# Fitting an antibody Fv to a mixed polar and apolar surface

A site that mixes charged and apolar side chains poses a double problem: a binder must cover the apolar surface while compensating any polar groups it strips of water. The GIY-YIG domain-containing protein from the Patescibacteria group presented such a site to an antibody Fv. All structures and binding effects described here were computed, not measured.

Target sequence: MEGCVYILNTANGNKYIGSTINIERRYNEHAAGKVFSTKNKLPVTLIAFRKFSDVREAAMWEKKYKRSHGQLERDLKKGILVLTPQSKLRPDALPAGQSPLGGARP

Starting design: VH: QVQLQQPGAELVKPGASVKLSCKASGYIFELSKIHWVKQRPGRGLEWIGRILVLFDSLKYNEKFKSKATLTVDKPSSTAYMQLSSLTSEDSAVYYCARSPMEPYTGIDYWGQGTTLTVSS VL: QAVVTQESALTTSPGETVTLTCRSSTGAVTEDHNANWVQEKPDHLFTGLIGGTSNRFPGVPARFSGSLIGDKAALTITGAQTEDEAIYFCALEYDYVNVFGGGTKLTVL

Here is the predicted structure of the unmutated complex.
Amino acid sequence: MEGCVYILNTANGNKYIGSTINIERRYNEHAAGKVFSTKNKLPVTLIAFRKFSDVREAAMWEKKYKRSHGQLERDLKKGILVLTPQSKLRPDALPAGQSPLGGARP
Amino acid sequence: QVQLQQPGAELVKPGASVKLSCKASGYIFELSKIHWVKQRPGRGLEWIGRILVLFDSLKYNEKFKSKATLTVDKPSSTAYMQLSSLTSEDSAVYYCARSPMEPYTGIDYWGQGTTLTVSS
Amino acid sequence: QAVVTQESALTTSPGETVTLTCRSSTGAVTEDHNANWVQEKPDHLFTGLIGGTSNRFPGVPARFSGSLIGDKAALTITGAQTEDEAIYFCALEYDYVNVFGGGTKLTVL
């Protein structure tokens, strides 16, 4: 049975990570305020998703991404997840020369 | 200016297949559903099916499930409907129409329709 | 196998208020049916008017409004105009499948 991991941005700016056997139905439930964990954080924006041929693997990767935002960020950069058009609407850039973390990183 | 551009006419032989096109512009194609609708004179509108473009998620009217195949080409913002095993009953005007991806929205923009004639 | 039923024809006059209805064979129409109203003018010109029962699309004149009245979806034209002469279709959604009504021919004399 196929599955999907998906990433939402919630109204408070946090990410929500979930998995499902039907991404369209699950997205509609979130968007319509029918999911308890996100109904008070509307609107939600779908940022990315990743399809799997096995829903058990989707559930495993949901847990991995919840435990490691670093793993999620790497997989996003590698193109392992499909980025949605909404994920590309706010590319924030810092002024020349610095990042918030002191600029020592790559 | 949302637009859905369809060819005006198609002429095909019975038993053949045809692939009707619908070129979208003026909005983000992936963030929409593309619906297909059949109209015959005096028979109103029949909803054939739709594809939610972002997910390649399909829904069909059961009447058309063995007749129609819906696909998209995301780079060209073009939706397609292939009709197979054509008969005179398939002669009609076929519209594409869009709705936003969000639930409980609606079918807001329509193409001008393609007149399909299946001639013996 | 849902059937969506509309009045076949209605006549009104400029300035009058007219209400078109949309009935489901399955029971009362609710918000979950995502009632849609679409206008067809004589050159096969289809224009969406309303989705989600009551949400008017951008550019649609304010005289068009959508609602639930009793067990039906309704399209109300407040102060009908001669250019409103058209065929009006409703569609109701059942588990992501849309069903169109037969359409109402509105004549504005």

Numbering is sequential along each chain. Binder residues are marked heavy or light, and unmarked residues are the target's. Each step modified the incumbent, the best design so far.

## Step 1

Heavy lysine 33, which only grazed Glu24, was changed to tyrosine. Against the incumbent, predicted binding was judged far worse. No reliable pose emerged; the ring may have been too bulky, or the positive charge useful near Glu24.

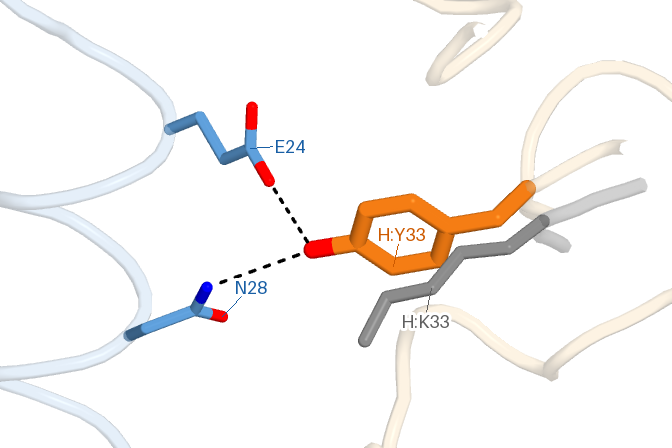
Heavy lysine 33 to tyrosine near Glu24 and Asn28, with the old side chain gray, the new orange and target residues blue. These views use one predicted model apiece and draw its polar contacts as dashes; the discussion ignores those that don't recur across predictions.

## Step 2

Heavy phenylalanine 55 to asparagine replaced a residue that lay against Ile23, Glu24, Leu46 and Phe49 and made a backbone hydrogen bond to Lys51. The prediction was that binding deteriorated sharply. The complex could not be modelled confidently, and a small amide probably could not cover this largely apolar patch.

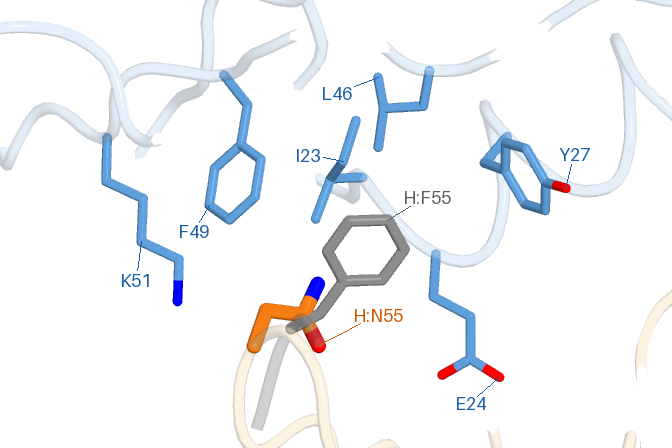
Heavy phenylalanine 55 to asparagine, overlaid on the earlier pose, with Ile23, Leu46 and Phe49.

## Step 3

Light tyrosine 96, hydrogen-bonded to Asn28, was changed to lysine. The modelled grip was far looser than before. The pose was uncertain, but losing the ring or placing positive charge near Arg25 may have been responsible.

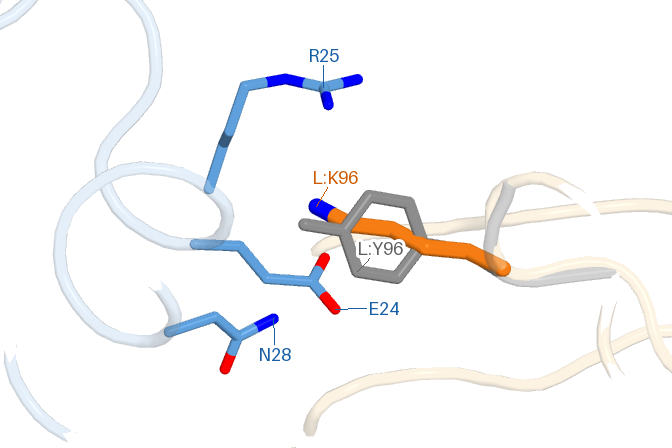
Light tyrosine 96 to lysine, overlaid on the earlier pose, with Glu24, Arg25 and Asn28.

## Step 4

Heavy leucine 52, resting on Glu24, was changed to asparagine. Predicted binding was judged about equivalent, and the incumbent stayed. In a shifted pose, the asparagine added a hydrogen bond to Glu24, and heavy Tyr104 reached Ala32. The bond perhaps only repaid the cost of displacing water.

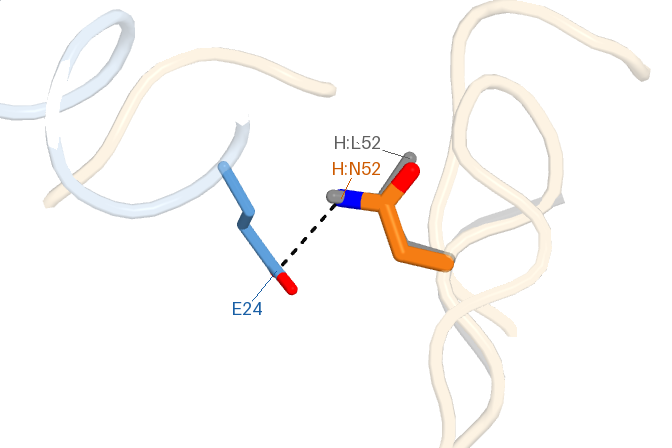
Heavy leucine 52 to asparagine beside Glu24, in the new pose.

## Step 5

This step combined heavy leucine 31 to isoleucine, serine 57 to glycine and tyrosine 104 to leucine with light tyrosine 96 to threonine. The original leucine touched Pro85 and Gln86; the others hydrogen-bonded to Glu24, Lys34 and Asn28, respectively. Computed binding deteriorated greatly. Without a dependable pose, no single change could be blamed.

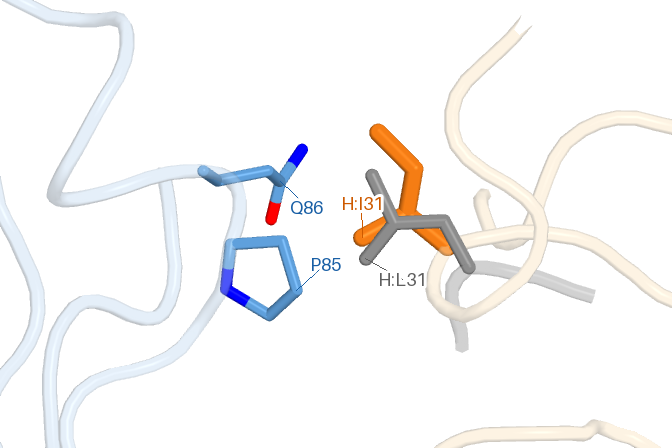
Heavy leucine 31 to isoleucine beside Pro85 and Gln86.

## Step 6

Heavy serine 57, which touched and hydrogen-bonded to Glu24, was changed to leucine. The predicted grip was tighter, and the variant became the incumbent. The pose shifted, leaving the leucine just brushing Ile23 and Glu24. Light Tyr96 traded its Asn28 bond for contact with Glu24, which heavy Phe55 relinquished. These contacts did not readily explain the gain.

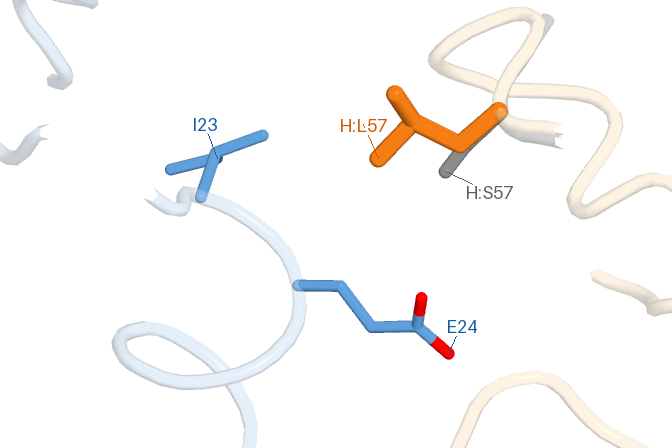
Heavy serine 57 to leucine near Ile23 and Glu24, in the new pose.

## Step 7

Heavy leucine 31, against Pro85 and Gln86, was changed to lysine, and heavy glutamate 102, which touched and hydrogen-bonded to Tyr27, to glycine. Predicted binding roughly matched that of the incumbent, which was retained. With the binder repositioned, the lysine met Thr84 and the glycine skimmed Tyr27 and Asn28. New contacts with Ser87 and Ala32 may have offset the losses, including that of light Tyr96 with Arg25.

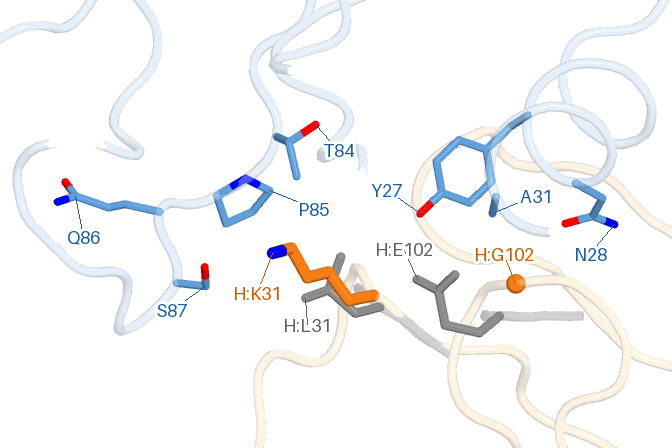
Heavy leucine 31 to lysine and glutamate 102 to glycine, with Tyr27, Thr84 and Pro85.

## Step 8

Heavy leucine 31 to lysine and glutamate 102 to glycine returned, alongside heavy leucine 52 to histidine and light histidine 33 to asparagine. Heavy Leu52 had rested on Glu24, whereas light His33 had no steady partner. Modelled binding improved, and all four changes were carried forward. The contact changes of step 7 recurred, heavy His52 lay against Glu24, and heavy Phe55 regained that residue. Comparison with step 7 implicated one or both added changes, although light Asn33 made no lasting contact.

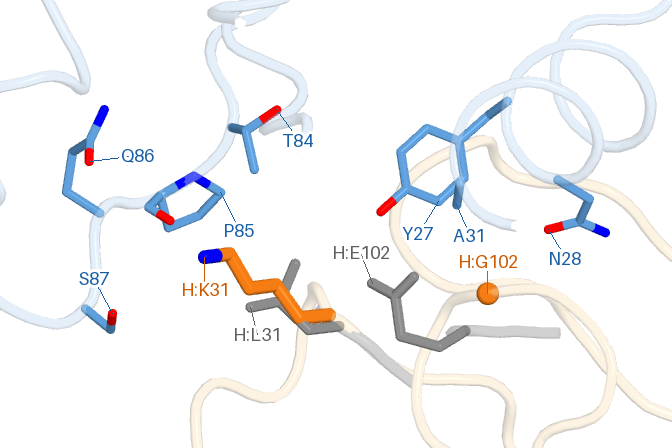
Heavy leucine 31 to lysine and glutamate 102 to glycine, with Tyr27, Asn28 and Thr84.

## Step 9

Heavy phenylalanine 55, on the apolar patch and now also Tyr27, was changed to tryptophan, and heavy glycine 102, skimming Tyr27 and Asn28, to leucine. The expected grip was far looser. No trustworthy pose resulted; either larger side chain could have crowded the interface.

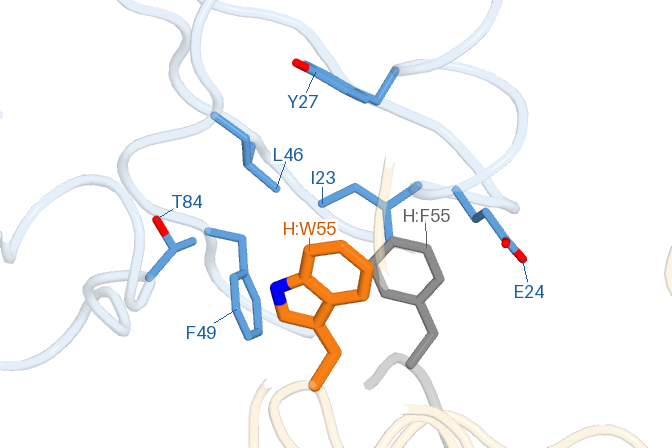
Heavy phenylalanine 55 to tryptophan among Ile23, Tyr27, Leu46 and Phe49.

## Step 10

The heavy changes were lysine 31 to arginine, leucine 57 to tyrosine, proline 103 to arginine and tyrosine 104 to phenylalanine. The originals respectively touched Thr84, brushed Ile23 and Glu24, covered Asn28, Ala31 and Ala32, and hydrogen-bonded to Lys34. Predicted binding was judged far worse. The shifted pose offered hydrogen bonds to Asn28 and the Pro85 backbone, but losing the alanine and Lys34 contacts possibly outweighed them.

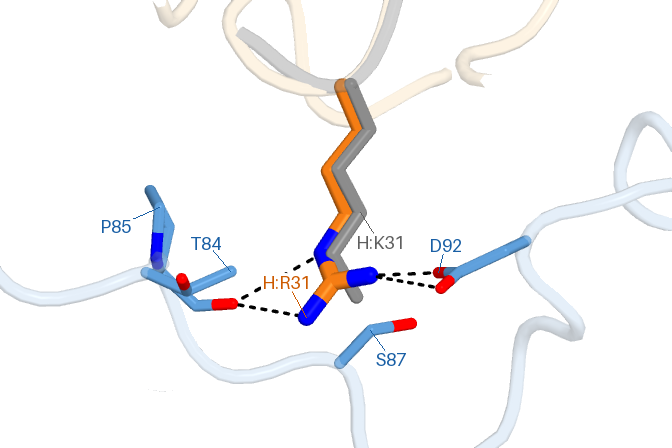
Heavy lysine 31 to arginine near Thr84 and Pro85, in the new pose.

## Step 11

Heavy isoleucine 28, lying along Pro85, Gln86 and Ser87, was changed to phenylalanine. Heavy phenylalanine 55 to tryptophan, leucine 57 to lysine and tyrosine 104 to leucine also altered residues facing the apolar patch, Glu24 and Lys34. Computed binding fell steeply, and the pose was unresolved. The tryptophan, shared with step 9, was suspect but never isolated.

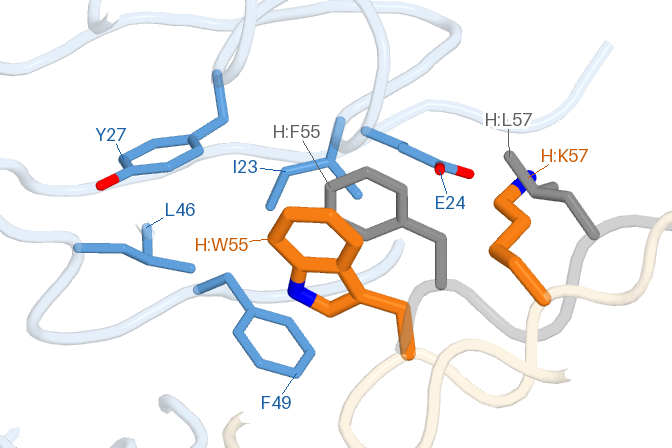
Heavy phenylalanine 55 to tryptophan and leucine 57 to lysine, with Ile23, Glu24 and Phe49.

## Step 12

Heavy arginine 50, salt-bridged to Glu24, was changed to alanine. The modelled grip was looser than before. The alanine made no steady contact, and heavy Lys33 took over the bridge. This apparently compensated incompletely, as other contacts lapsed, including the bond from heavy Tyr104 to Lys34.

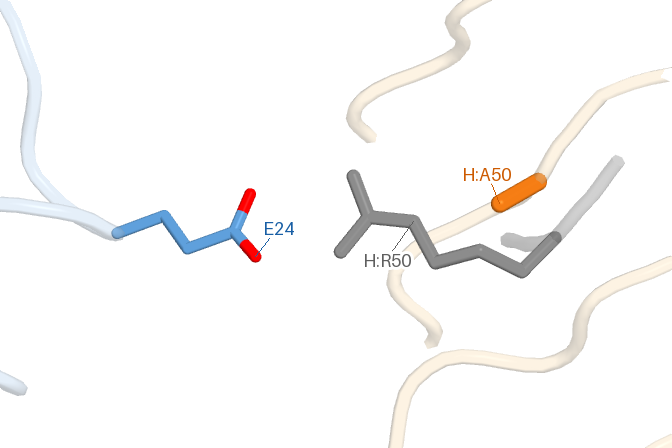
Heavy arginine 50 to alanine near Glu24.

## Step 13

Heavy glutamate 30, against Pro85, was changed to alanine, and heavy proline 100, without a steady target partner, to lysine. Predicted binding was judged better, and both entered the incumbent. The alanine still touched Pro85, the lysine found no partner, light Tyr96 recovered its Asn28 bond, and heavy Ile28 left Ser87. An indirect effect of charge or loop shape seemed plausible.

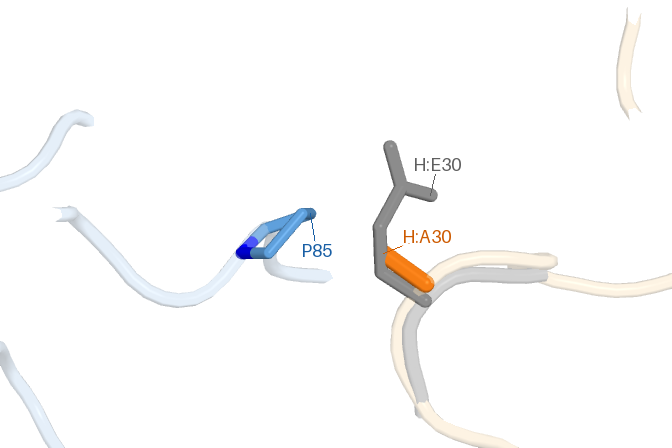
Heavy glutamate 30 to alanine beside Pro85.

## Step 14

Heavy arginine 50, paired with Glu24, was changed to histidine, and heavy proline 103, covering Asn28, Ala31 and Ala32, to threonine. Binding was predicted to deteriorate severely. In the shifted pose, the threonine touched Ala32 and hydrogen-bonded to the Asn28 backbone, while the histidine lacked a partner. As in step 12, heavy Lys33 bridged to Glu24 and the Lys34 bond vanished, suggesting that losing arginine contributed.

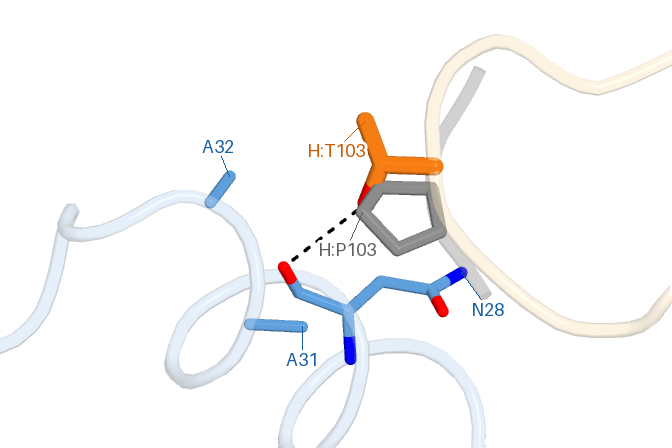
Heavy proline 103 to threonine with Asn28, Ala31 and Ala32.

## Step 15

Heavy aspartate 56, which scarcely reached Lys51, was changed to isoleucine, and heavy tyrosine 104, hydrogen-bonded to Lys34, to tryptophan. The computed grip was much looser. No convincing pose emerged, though removing polar groups near two target lysines may have been costly.

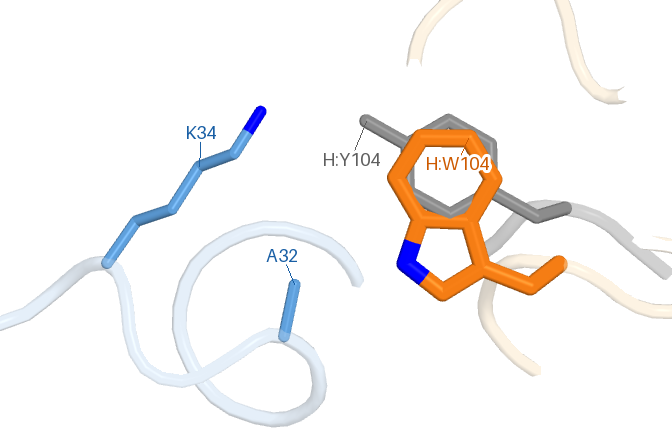
Heavy tyrosine 104 to tryptophan near Ala32 and Lys34.

## Step 16

Heavy histidine 52 to asparagine and leucine 57 to threonine altered two neighbors of Glu24. They accompanied heavy aspartate 108 to glutamate, at a position without steady contact, and light aspartate 95 to asparagine, at a salt bridge to Arg25. Predicted binding was judged worse. Heavy Asn52 and Thr57 hydrogen-bonded to Glu24 in a shifted pose, but the bridge disappeared and light Tyr96 left Glu24. Extra hydrogen bonds there again seemed to offer little.

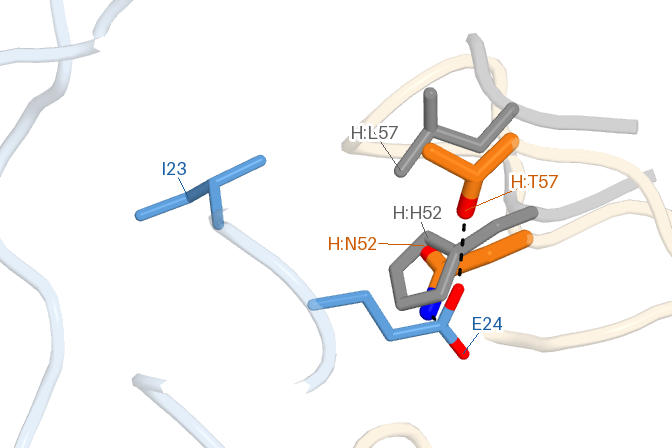
Heavy histidine 52 to asparagine and leucine 57 to threonine, with Ile23 and Glu24.

## Step 17

Light aspartate 95, paired with Arg25, was changed to glutamine. Modelled binding held roughly steady, and the incumbent remained. The salt bridge was lost without replacement, implying that it contributed little.

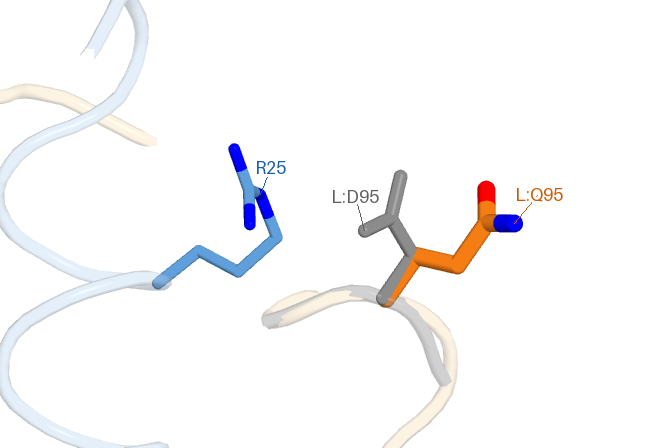
Light aspartate 95 to glutamine near Arg25.

## Step 18

Light aspartate 95, the partner of Arg25, was changed to tryptophan, and light tyrosine 96, contacting Glu24, Arg25 and Asn28, to aspartate. The predicted grip was far looser. Neither replacement engaged the target steadily, and heavy Leu54 left Thr84. Steps 3 and 17 pointed to the lost tyrosine, without excluding harm from the tryptophan.

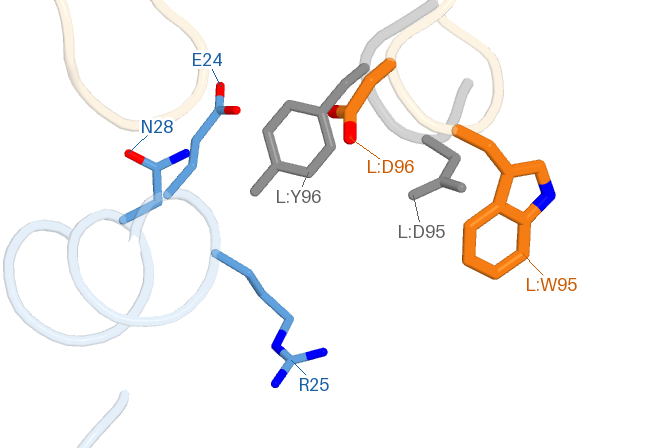
Light aspartate 95 to tryptophan and tyrosine 96 to aspartate, with Glu24, Arg25 and Asn28.

## The final design and the preferences of the site

The best design was that of step 13, which also carried the changes from steps 6 and 8. Its interface was modelled confidently, and its predicted binding far exceeded that of the start.

Final design: VH: QVQLQQPGAELVKPGASVKLSCKASGYIFAKSKIHWVKQRPGRGLEWIGRIHVLFDLLKYNEKFKSKATLTVDKPSSTAYMQLSSLTSEDSAVYYCARSKMGPYTGIDYWGQGTTLTVSS VL: QAVVTQESALTTSPGETVTLTCRSSTGAVTEDNNANWVQEKPDHLFTGLIGGTSNRFPGVPARFSGSLIGDKAALTITGAQTEDEAIYFCALEYDYVNVFGGGTKLTVL

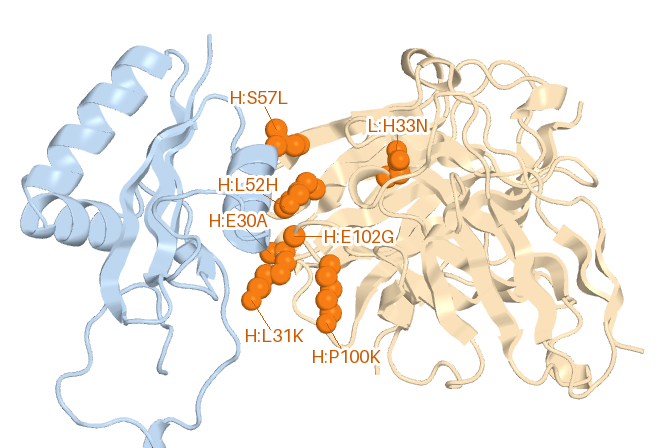
The final complex, with the target pale blue, the binder pale orange and side chains differing from the start as orange spheres.

The predictions favored phenylalanine at heavy 55 over Ile23, Leu46 and Phe49, arginine at heavy 50 and lysine at heavy 33 near Glu24, and tyrosine at light 96 beside Arg25 and Asn28. At heavy 57, leucine was preferred to a hydrogen-bonding serine. Support for heavy Pro103 on the target helix and heavy Tyr104 at Lys34 came only from combined changes, as did support for the substitutions adopted in steps 8 and 13. Light 95 tolerated neutral glutamine.

The predictions argued against exchanging the central aromatic rings for small polar or charged side chains, removing the positive charges near Glu24 and, less certainly, introducing tryptophan at heavy 55 or 104. They gave no reason to seek additional hydrogen bonds to Glu24.